# Substitutions in an antibody Fv against a helix-turn-helix protein

The starting design is an antibody Fv modelled against a helix-turn-helix domain-containing protein from Bacillales. Its heavy chain lies mainly along a helical face, while its light chain reaches a neighbouring loop and strand.

Target: MTVEVATNELEDIITKAVQKAIQAAHHEFIDSGWLSLKEGAKYAGVSYNTLMKYRTLGLQVCEIDGVKRISRKEIDRFFQEHSF

Starting design: VH: QVQLVQSGAEVKKPGASVKVSCKASGYTFTYYDMHWVRQAPGQGLEWMGYIFPINGNTKYNEKFRGKATMTSDTSASTAYMELSSLRSDDTAVYYCARTSDSDDSFGYWGQGTTVTVSS VL: DIVMTQSPSTLSASVGDRVTITCKASQDVRDDLAWYQQKPGKAPKLLISDATTLQSGVPSRFSGSGSGTEFTLTISSLQPDDFATYFCQQYYFAATTFGQGTKLEIK

Structure prediction before any mutation:
Amino acid sequence: MTVEVATNELEDIITKAVQKAIQAAHHEFIDSGWLSLKEGAKYAGVSYNTLMKYRTLGLQVCEIDGVKRISRKEIDRFFQEHSF
Amino acid sequence: QVQLVQSGAEVKKPGASVKVSCKASGYTFTYYDMHWVRQAPGQGLEWMGYIFPINGNTKYNEKFRGKATMTSDTSASTAYMELSSLRSDDTAVYYCARTSDSDDSFGYWGQGTTVTVSS
Amino acid sequence: DIVMTQSPSTLSASVGDRVTITCKASQDVRDDLAWYQQKPGKAPKLLISDATTLQSGVPSRFSGSGSGTEFTLTISSLQPDDFATYFCQQYYFAATTFGQGTKLEIK
């Protein structure tokens, strides 16, 4: 969709559309940054199977209120520690 | 091709122990939790727990804590479940199951091991 | 513990019928629900995961719907191979649980 840049009204429309798209893409995320394993794989940009491999390399998974979770912070830490 | 091949049927007396094996092939054994599921004759499926083979971490259904012990041997790509102090109501088919490739459903199952506990 | 309640417990139907089986969770399990088919003497077979995702090799007459606490498995036109017992399973919680099963019998 082509949108002309003009006034504060158009800027507000674009902002709301972007926010809705972000919300739709991240609706499953908890405000605390704790993700399901499926969400964690998507966040990391890898397949679920690759995320399972990362667990063997030290990526840590928690259980919070009976639910398996992984934080965005832990995923970021893991990638930083395996960076060159 | 993922395969889970379980040990053969067992007949035990009350008070004995039994150790069921589940040999995995067709994937990297250490990447996935291995679950155990019980099915008593004519009954439904009952989750017993899992083991994560890389580090040996386990989670048990509280009903089976102290009854079941889950272990694995990564060099043999084999998971084990031991039942202690067997009673007649432990008679069931026991399955191993691995989670699916893209979610935590159980995409892969062993053929089942029948354990019969009779006096 | 999360209780998964299936209905009906037994269902009699004829080849060609449209059948539905429901599964109720005692708590919100999001979309983390699977359906299994089990024939006598065999291990369960995964049909549907994440409430709606049909597994590879499963006929398209099988479909799943629902989210949260209520879920439905539908077989649009029953075939002879479909007479079996069906189980739902929630895996939102690490202590995963199964429904008690629905036996689908040929009439």

All structures here are computed, and every effect on binding is judged from those predicted complexes rather than measured. Binder residues carry H: (heavy) or L: (light), target residues have no prefix, and numbering is sequential along each chain.

On the helical face, H:Tyr31 rests against Met52, Lys53 and Thr56, with H:Tyr32 at Asn49 and Met52, H:Phe52 at Arg55 and H:Ile54 at Thr56. CDR-L3 covers Gly66 through Arg69. Salt bridges join H:Asp33 to Arg55 and Lys68, H:Lys59 to Glu63, and both L:Asp32 and L:Asp50 to Lys38. This design is the first lead.

## 1. H:Tyr31 to Arg and H:Tyr50 to Arg

Carrying arginine at H:31 and H:50, the binder is predicted to bind worse than the current lead. The tyrosines lie against the helix and Lys68 respectively, but the variant cannot be placed reliably. Added positive charge near Lys53 and Lys68 may be unfavourable, though neither substitution is isolated. Both tyrosines stay.

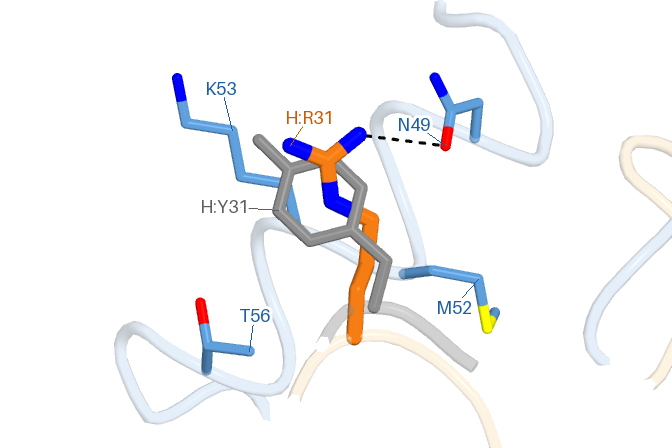
H:Tyr31 to Arg beside Asn49, Met52, Lys53 and Thr56, with the old side chain gray, the new one orange and target residues blue. Throughout, dashed lines are the polar contacts of just the one model drawn; the discussion ignores those that don't recur across predictions.

## 2. H:Tyr31 to Leu

Against the current lead, H:Tyr31 to Leu is computed to be worse and is dropped. No dependable pose shows whether leucine keeps the tyrosine's contacts with Met52, Lys53 and Thr56. Hydrophobicity alone appears insufficient here.

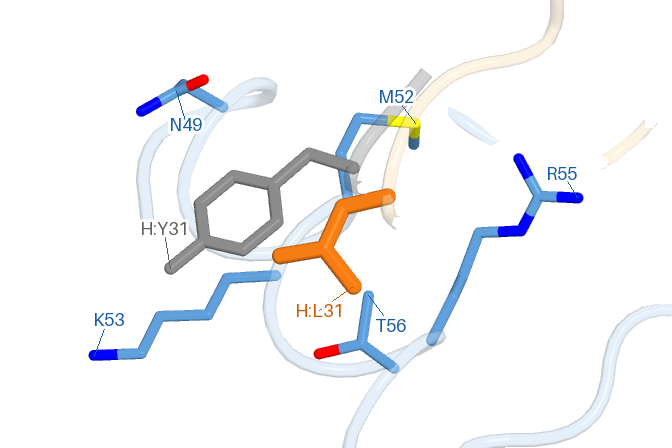
H:Tyr31 to Leu, with the variant laid onto the earlier pose, near Met52, Lys53 and Thr56.

## 3. H:Tyr32 to Phe

The binder bearing H:Tyr32 to Phe is predicted to outperform the current lead and replaces it. Tyrosine hydrogen-bonds to Asn49 and touches Met52, whereas phenylalanine lies against both. The site seems to suit a plain ring, perhaps because the hydroxyl's bond does not repay the cost of shedding water.

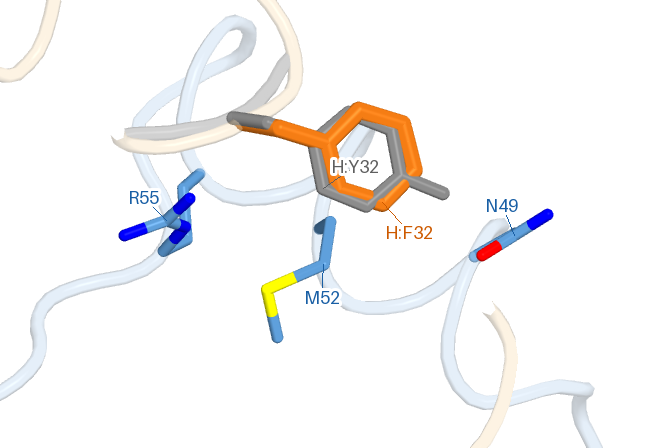
H:Tyr32 to Phe beside Asn49, Met52 and Arg55.

## 4. L:Phe93 to Asn

In the model, L:Phe93 to Asn seems to hurt binding severely. The ring covers Gly66 and Val67, and with asparagine the binder's placement becomes uncertain. A small polar amide is probably a poor partner for this nonpolar patch, and phenylalanine stays.

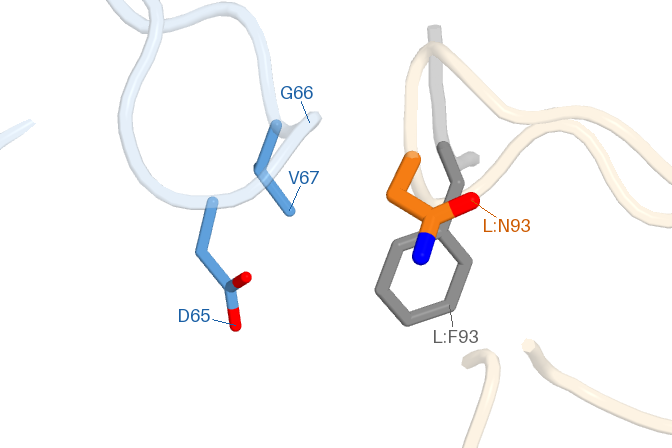
L:Phe93 to Asn beside Asp65, Gly66 and Val67.

## 5. H:Tyr31 to Gln

Carrying H:Tyr31 to Gln, the binder is expected to bind much like the current lead. In that lead, tyrosine contacts Lys53 and Thr56 while its backbone bonds to Arg55. Glutamine instead hydrogen-bonds to Asn49 and lies along Met52 and Lys53. H:Asp101 gains a backbone bond to Asn49, but H:Phe32 loses its packing there. The changes apparently cancel, and tyrosine is retained.

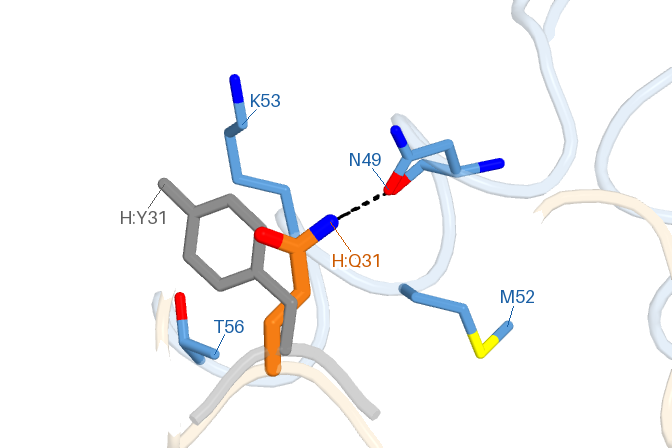
H:Tyr31 to Gln beside Asn49, Met52, Lys53 and Thr56.

## 6. H:Phe52 to Trp

Compared with the current lead, H:Phe52 to Trp is computed to be about equivalent and is not adopted. Either ring rests on Arg55, whose flat, charged end generally suits aromatic partners. The larger ring adds no new contact, and H:Tyr50 loses its packing against Lys68.

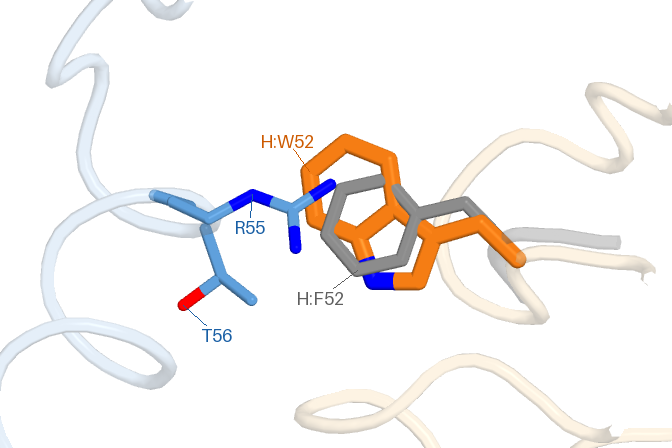
H:Phe52 to Trp beside Arg55 and Thr56.

## 7. H:Ile54 to His

The binder bearing H:Ile54 to His is predicted to outperform the current lead by a wide margin and becomes the new lead. Both side chains sit against Thr56, so the contacts do not explain the gain. A flat, polar ring may suit the threonine's partly polar surface better than a branched hydrocarbon does.

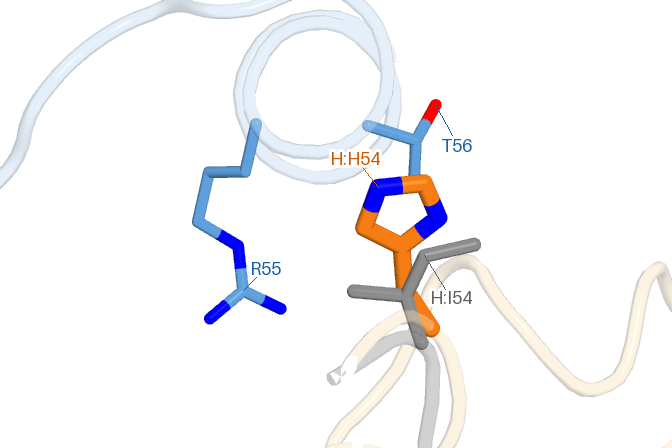
H:Ile54 to His beside Arg55 and Thr56.

## 8. H:Tyr31 to Pro and L:Ala94 to Ser

Together, H:Tyr31 to Pro and L:Ala94 to Ser seem to help predicted binding, and both are carried forward. Proline preserves the contacts with Lys53 and Thr56 and the backbone bond to Arg55, while H:Phe32 now also reaches Lys53. Serine gives up alanine's packing on Lys68, keeps its backbone bond to Gly66, and adds hydrogen bonds to Glu63 and the Gly66 backbone. A stiffer CDR-H1, the new hydroxyl or both could be responsible.

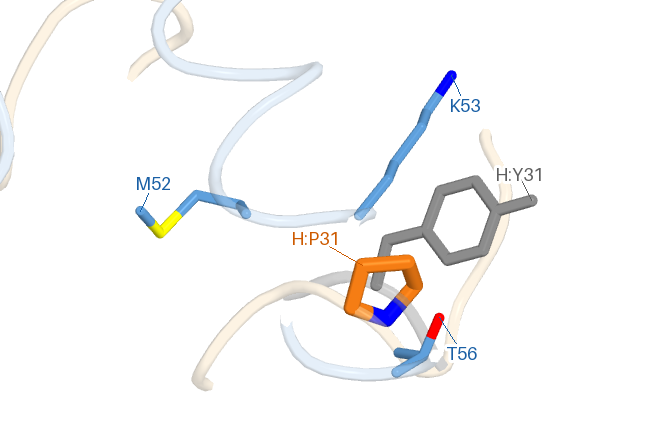
H:Tyr31 to Pro beside Met52, Lys53 and Thr56.

## 9. L:Asp50 to Thr

Carrying L:Asp50 to Thr, the binder is predicted to bind about as well as the current lead, which stands. Aspartate packs against Lys38 and forms a salt bridge with it, while threonine only grazes it. The bridge appears dispensable, possibly because L:Asp32 also pairs with this lysine.

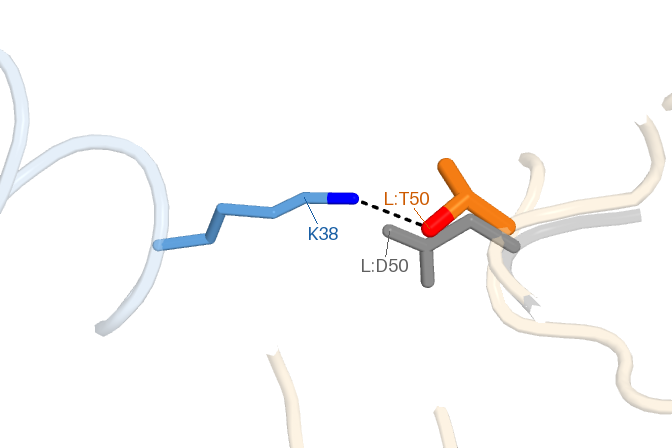
L:Asp50 to Thr beside Lys38.

## 10. H:Phe32 to Tyr

Set against the current lead, H:Phe32 to Tyr is computed to be worse, so phenylalanine stays. The ring still meets Asn49 and Met52 but no longer reaches Lys53. As in variant 3, the hydroxyl appears to be a liability.

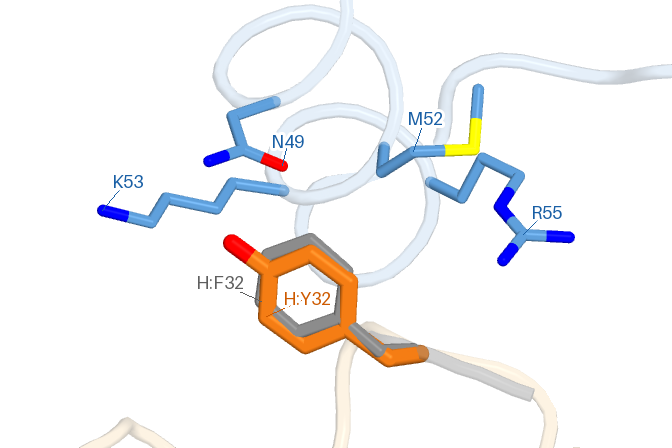
H:Phe32 to Tyr beside Asn49, Met52, Lys53 and Arg55.

## 11. L:Tyr92 to Ile

The binder bearing L:Tyr92 to Ile is predicted to fall far short of the current lead and is set aside. Tyrosine leans on Val67, whereas isoleucine makes no lasting contact with the target, perhaps for lack of reach. A new salt bridge between L:Arg30 and Glu39 does not compensate.

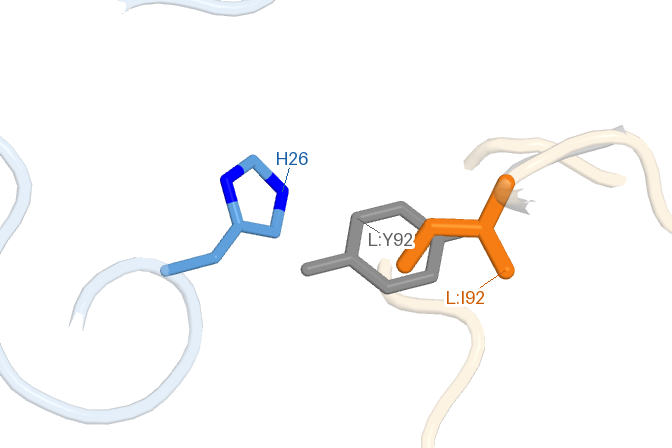
L:Tyr92 to Ile, with the old binder laid onto the new pose and target His26 shown.

## 12. H:Asp104 to His

As modelled, H:Asp104 to His seems to hurt binding and is not kept. Histidine retains the hydrogen bond to Tyr48 and adds packing against it, but L:Asp50 stops packing on Lys38. Variant 9 tolerates a similar loss, so the contacts leave the decline unexplained. Removing negative charge may matter.

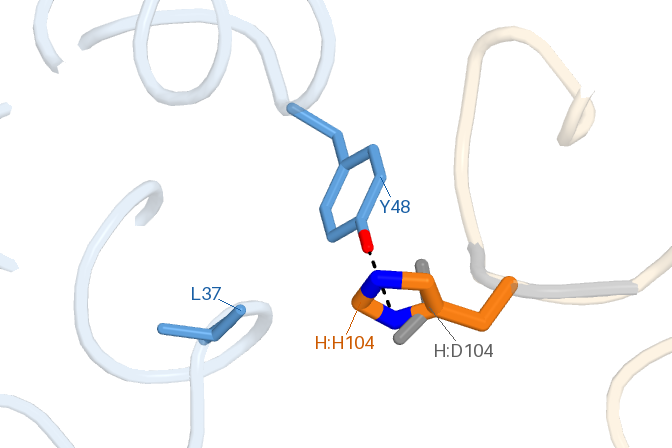
H:Asp104 to His beside Leu37 and Tyr48.

## 13. H:Asp103 to Trp

Carrying H:Asp103 to Trp, the binder is expected to bind worse than the current lead, so aspartate stays. It only brushes Lys38 and Tyr48, while tryptophan presses against both, as well as Leu37 and Ala41. H:Thr99 also engages Tyr48, but H:Asp101 loses its packing on Asn49, as does L:Asp50 on Lys38. The added bulk or lost charge may cost more than the broader contact returns.

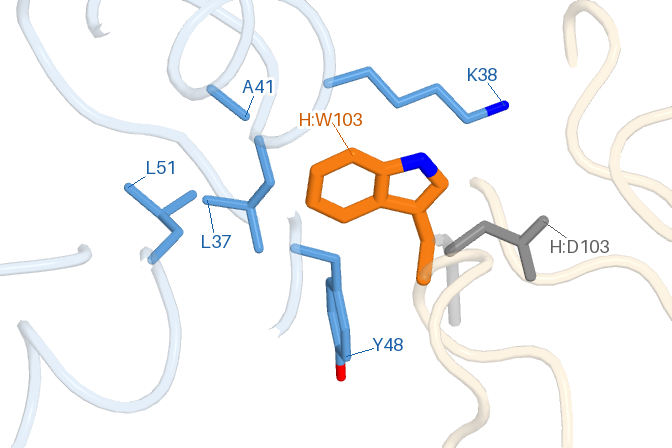
H:Asp103 to Trp beside Leu37, Lys38, Ala41, Tyr48 and Leu51.

## 14. L:Tyr92 to Asp and L:Ser94 to Lys

Relative to the current lead, L:Tyr92 to Asp with L:Ser94 to Lys is computed to be far worse, and neither is kept. Aspartate trades packing on Val67 for a salt bridge to Arg69. Lysine loses serine's bonds to Glu63 and Gly66 and merely skims Asp65 and Val67. The heavy chain gains some contacts but loses those of H:Lys59 with Glu63, H:Pro31 with Arg55 and H:Phe32 with Lys53. This suggests a wider shift, attributable to neither substitution alone.

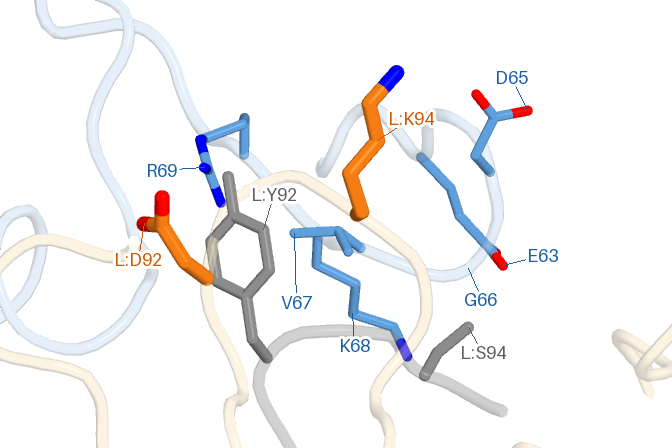
L:Tyr92 to Asp and L:Ser94 to Lys beside Glu63 and Asp65 through Arg69.

## 15. H:His54 to Asn and H:Asp103 to Trp

The binder bearing H:His54 to Asn and H:Asp103 to Trp is predicted to underperform the current lead badly and is discarded. Asparagine still touches Thr56, and tryptophan repeats its contacts from variant 13. Because tryptophan alone costs less, replacing histidine probably adds to the loss, though the contacts do not show how.

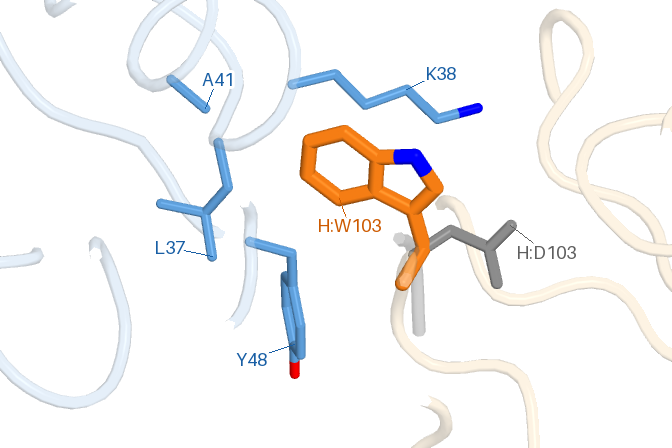
H:Asp103 to Trp beside Leu37, Lys38, Ala41 and Tyr48.

## 16. H:Phe32 to Pro

In the prediction, H:Phe32 to Pro seems to hurt binding greatly, and the lead is unchanged. Proline holds none of the ring's contacts with Asn49, Met52 and Lys53. Despite some new packing elsewhere, H:Pro31 and H:Asp33 lose their bonds to Arg55, and H:Asp101 loses its bond to Asn49. Consecutive prolines may distort the loop, compounding the loss of the ring.

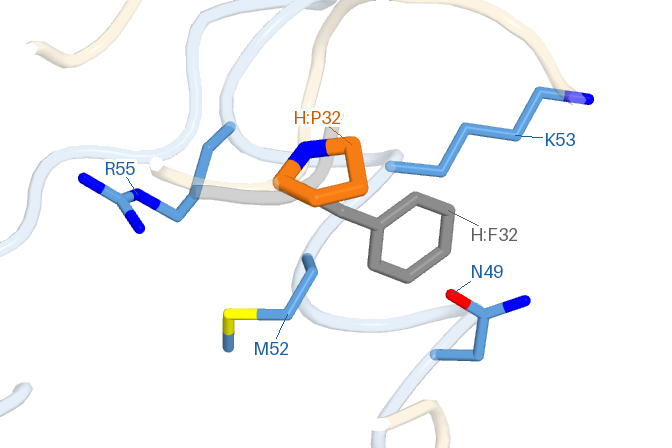
H:Phe32 to Pro beside Asn49, Met52, Lys53 and Arg55.

## The final design

Variant 8 ranks highest and is predicted to bind far better than the start, with a confidently modelled interface. It differs from the start by H:Pro31, H:Phe32, H:His54 and L:Ser94.

Final design: VH: QVQLVQSGAEVKKPGASVKVSCKASGYTFTPFDMHWVRQAPGQGLEWMGYIFPHNGNTKYNEKFRGKATMTSDTSASTAYMELSSLRSDDTAVYYCARTSDSDDSFGYWGQGTTVTVSS VL: DIVMTQSPSTLSASVGDRVTITCKASQDVRDDLAWYQQKPGKAPKLLISDATTLQSGVPSRFSGSGSGTEFTLTISSLQPDDFATYFCQQYYFSATTFGQGTKLEIK

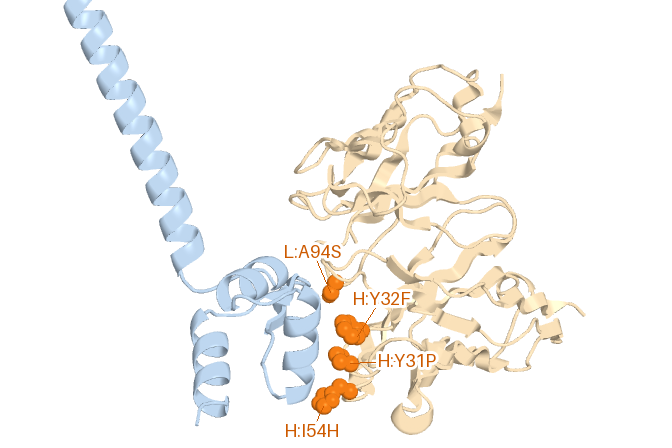
The final complex, with the target pale blue, the binder pale orange and side chains that differ from the start as orange spheres.

## What this target wants from a binder

On the helical face, the predictions favour phenylalanine at H:32 against Asn49, Met52 and Lys53, histidine at H:54 against Thr56, and either phenylalanine or tryptophan at H:52 against Arg55. At Val67 they favour the aromatic rings of L:Tyr92 and L:Phe93. H:Pro31 and L:Ser94 are favoured as a pair, the serine bonding to Glu63 and Gly66, and H:31 also accepts tyrosine or glutamine.

The favoured design keeps charged partners at H:Asp33, H:Lys59 and L:Asp32, although none is varied. Aspartate is preferred to the larger rings tried at H:103 and H:104, while L:50 tolerates threonine.

The predictions disfavour tyrosine or proline at H:32, leucine at H:31, paired arginines at H:31 and H:50, and loss of either CDR-L3 ring. Extra packing or a new salt bridge does not by itself improve predicted binding, particularly when established contacts are lost alongside it.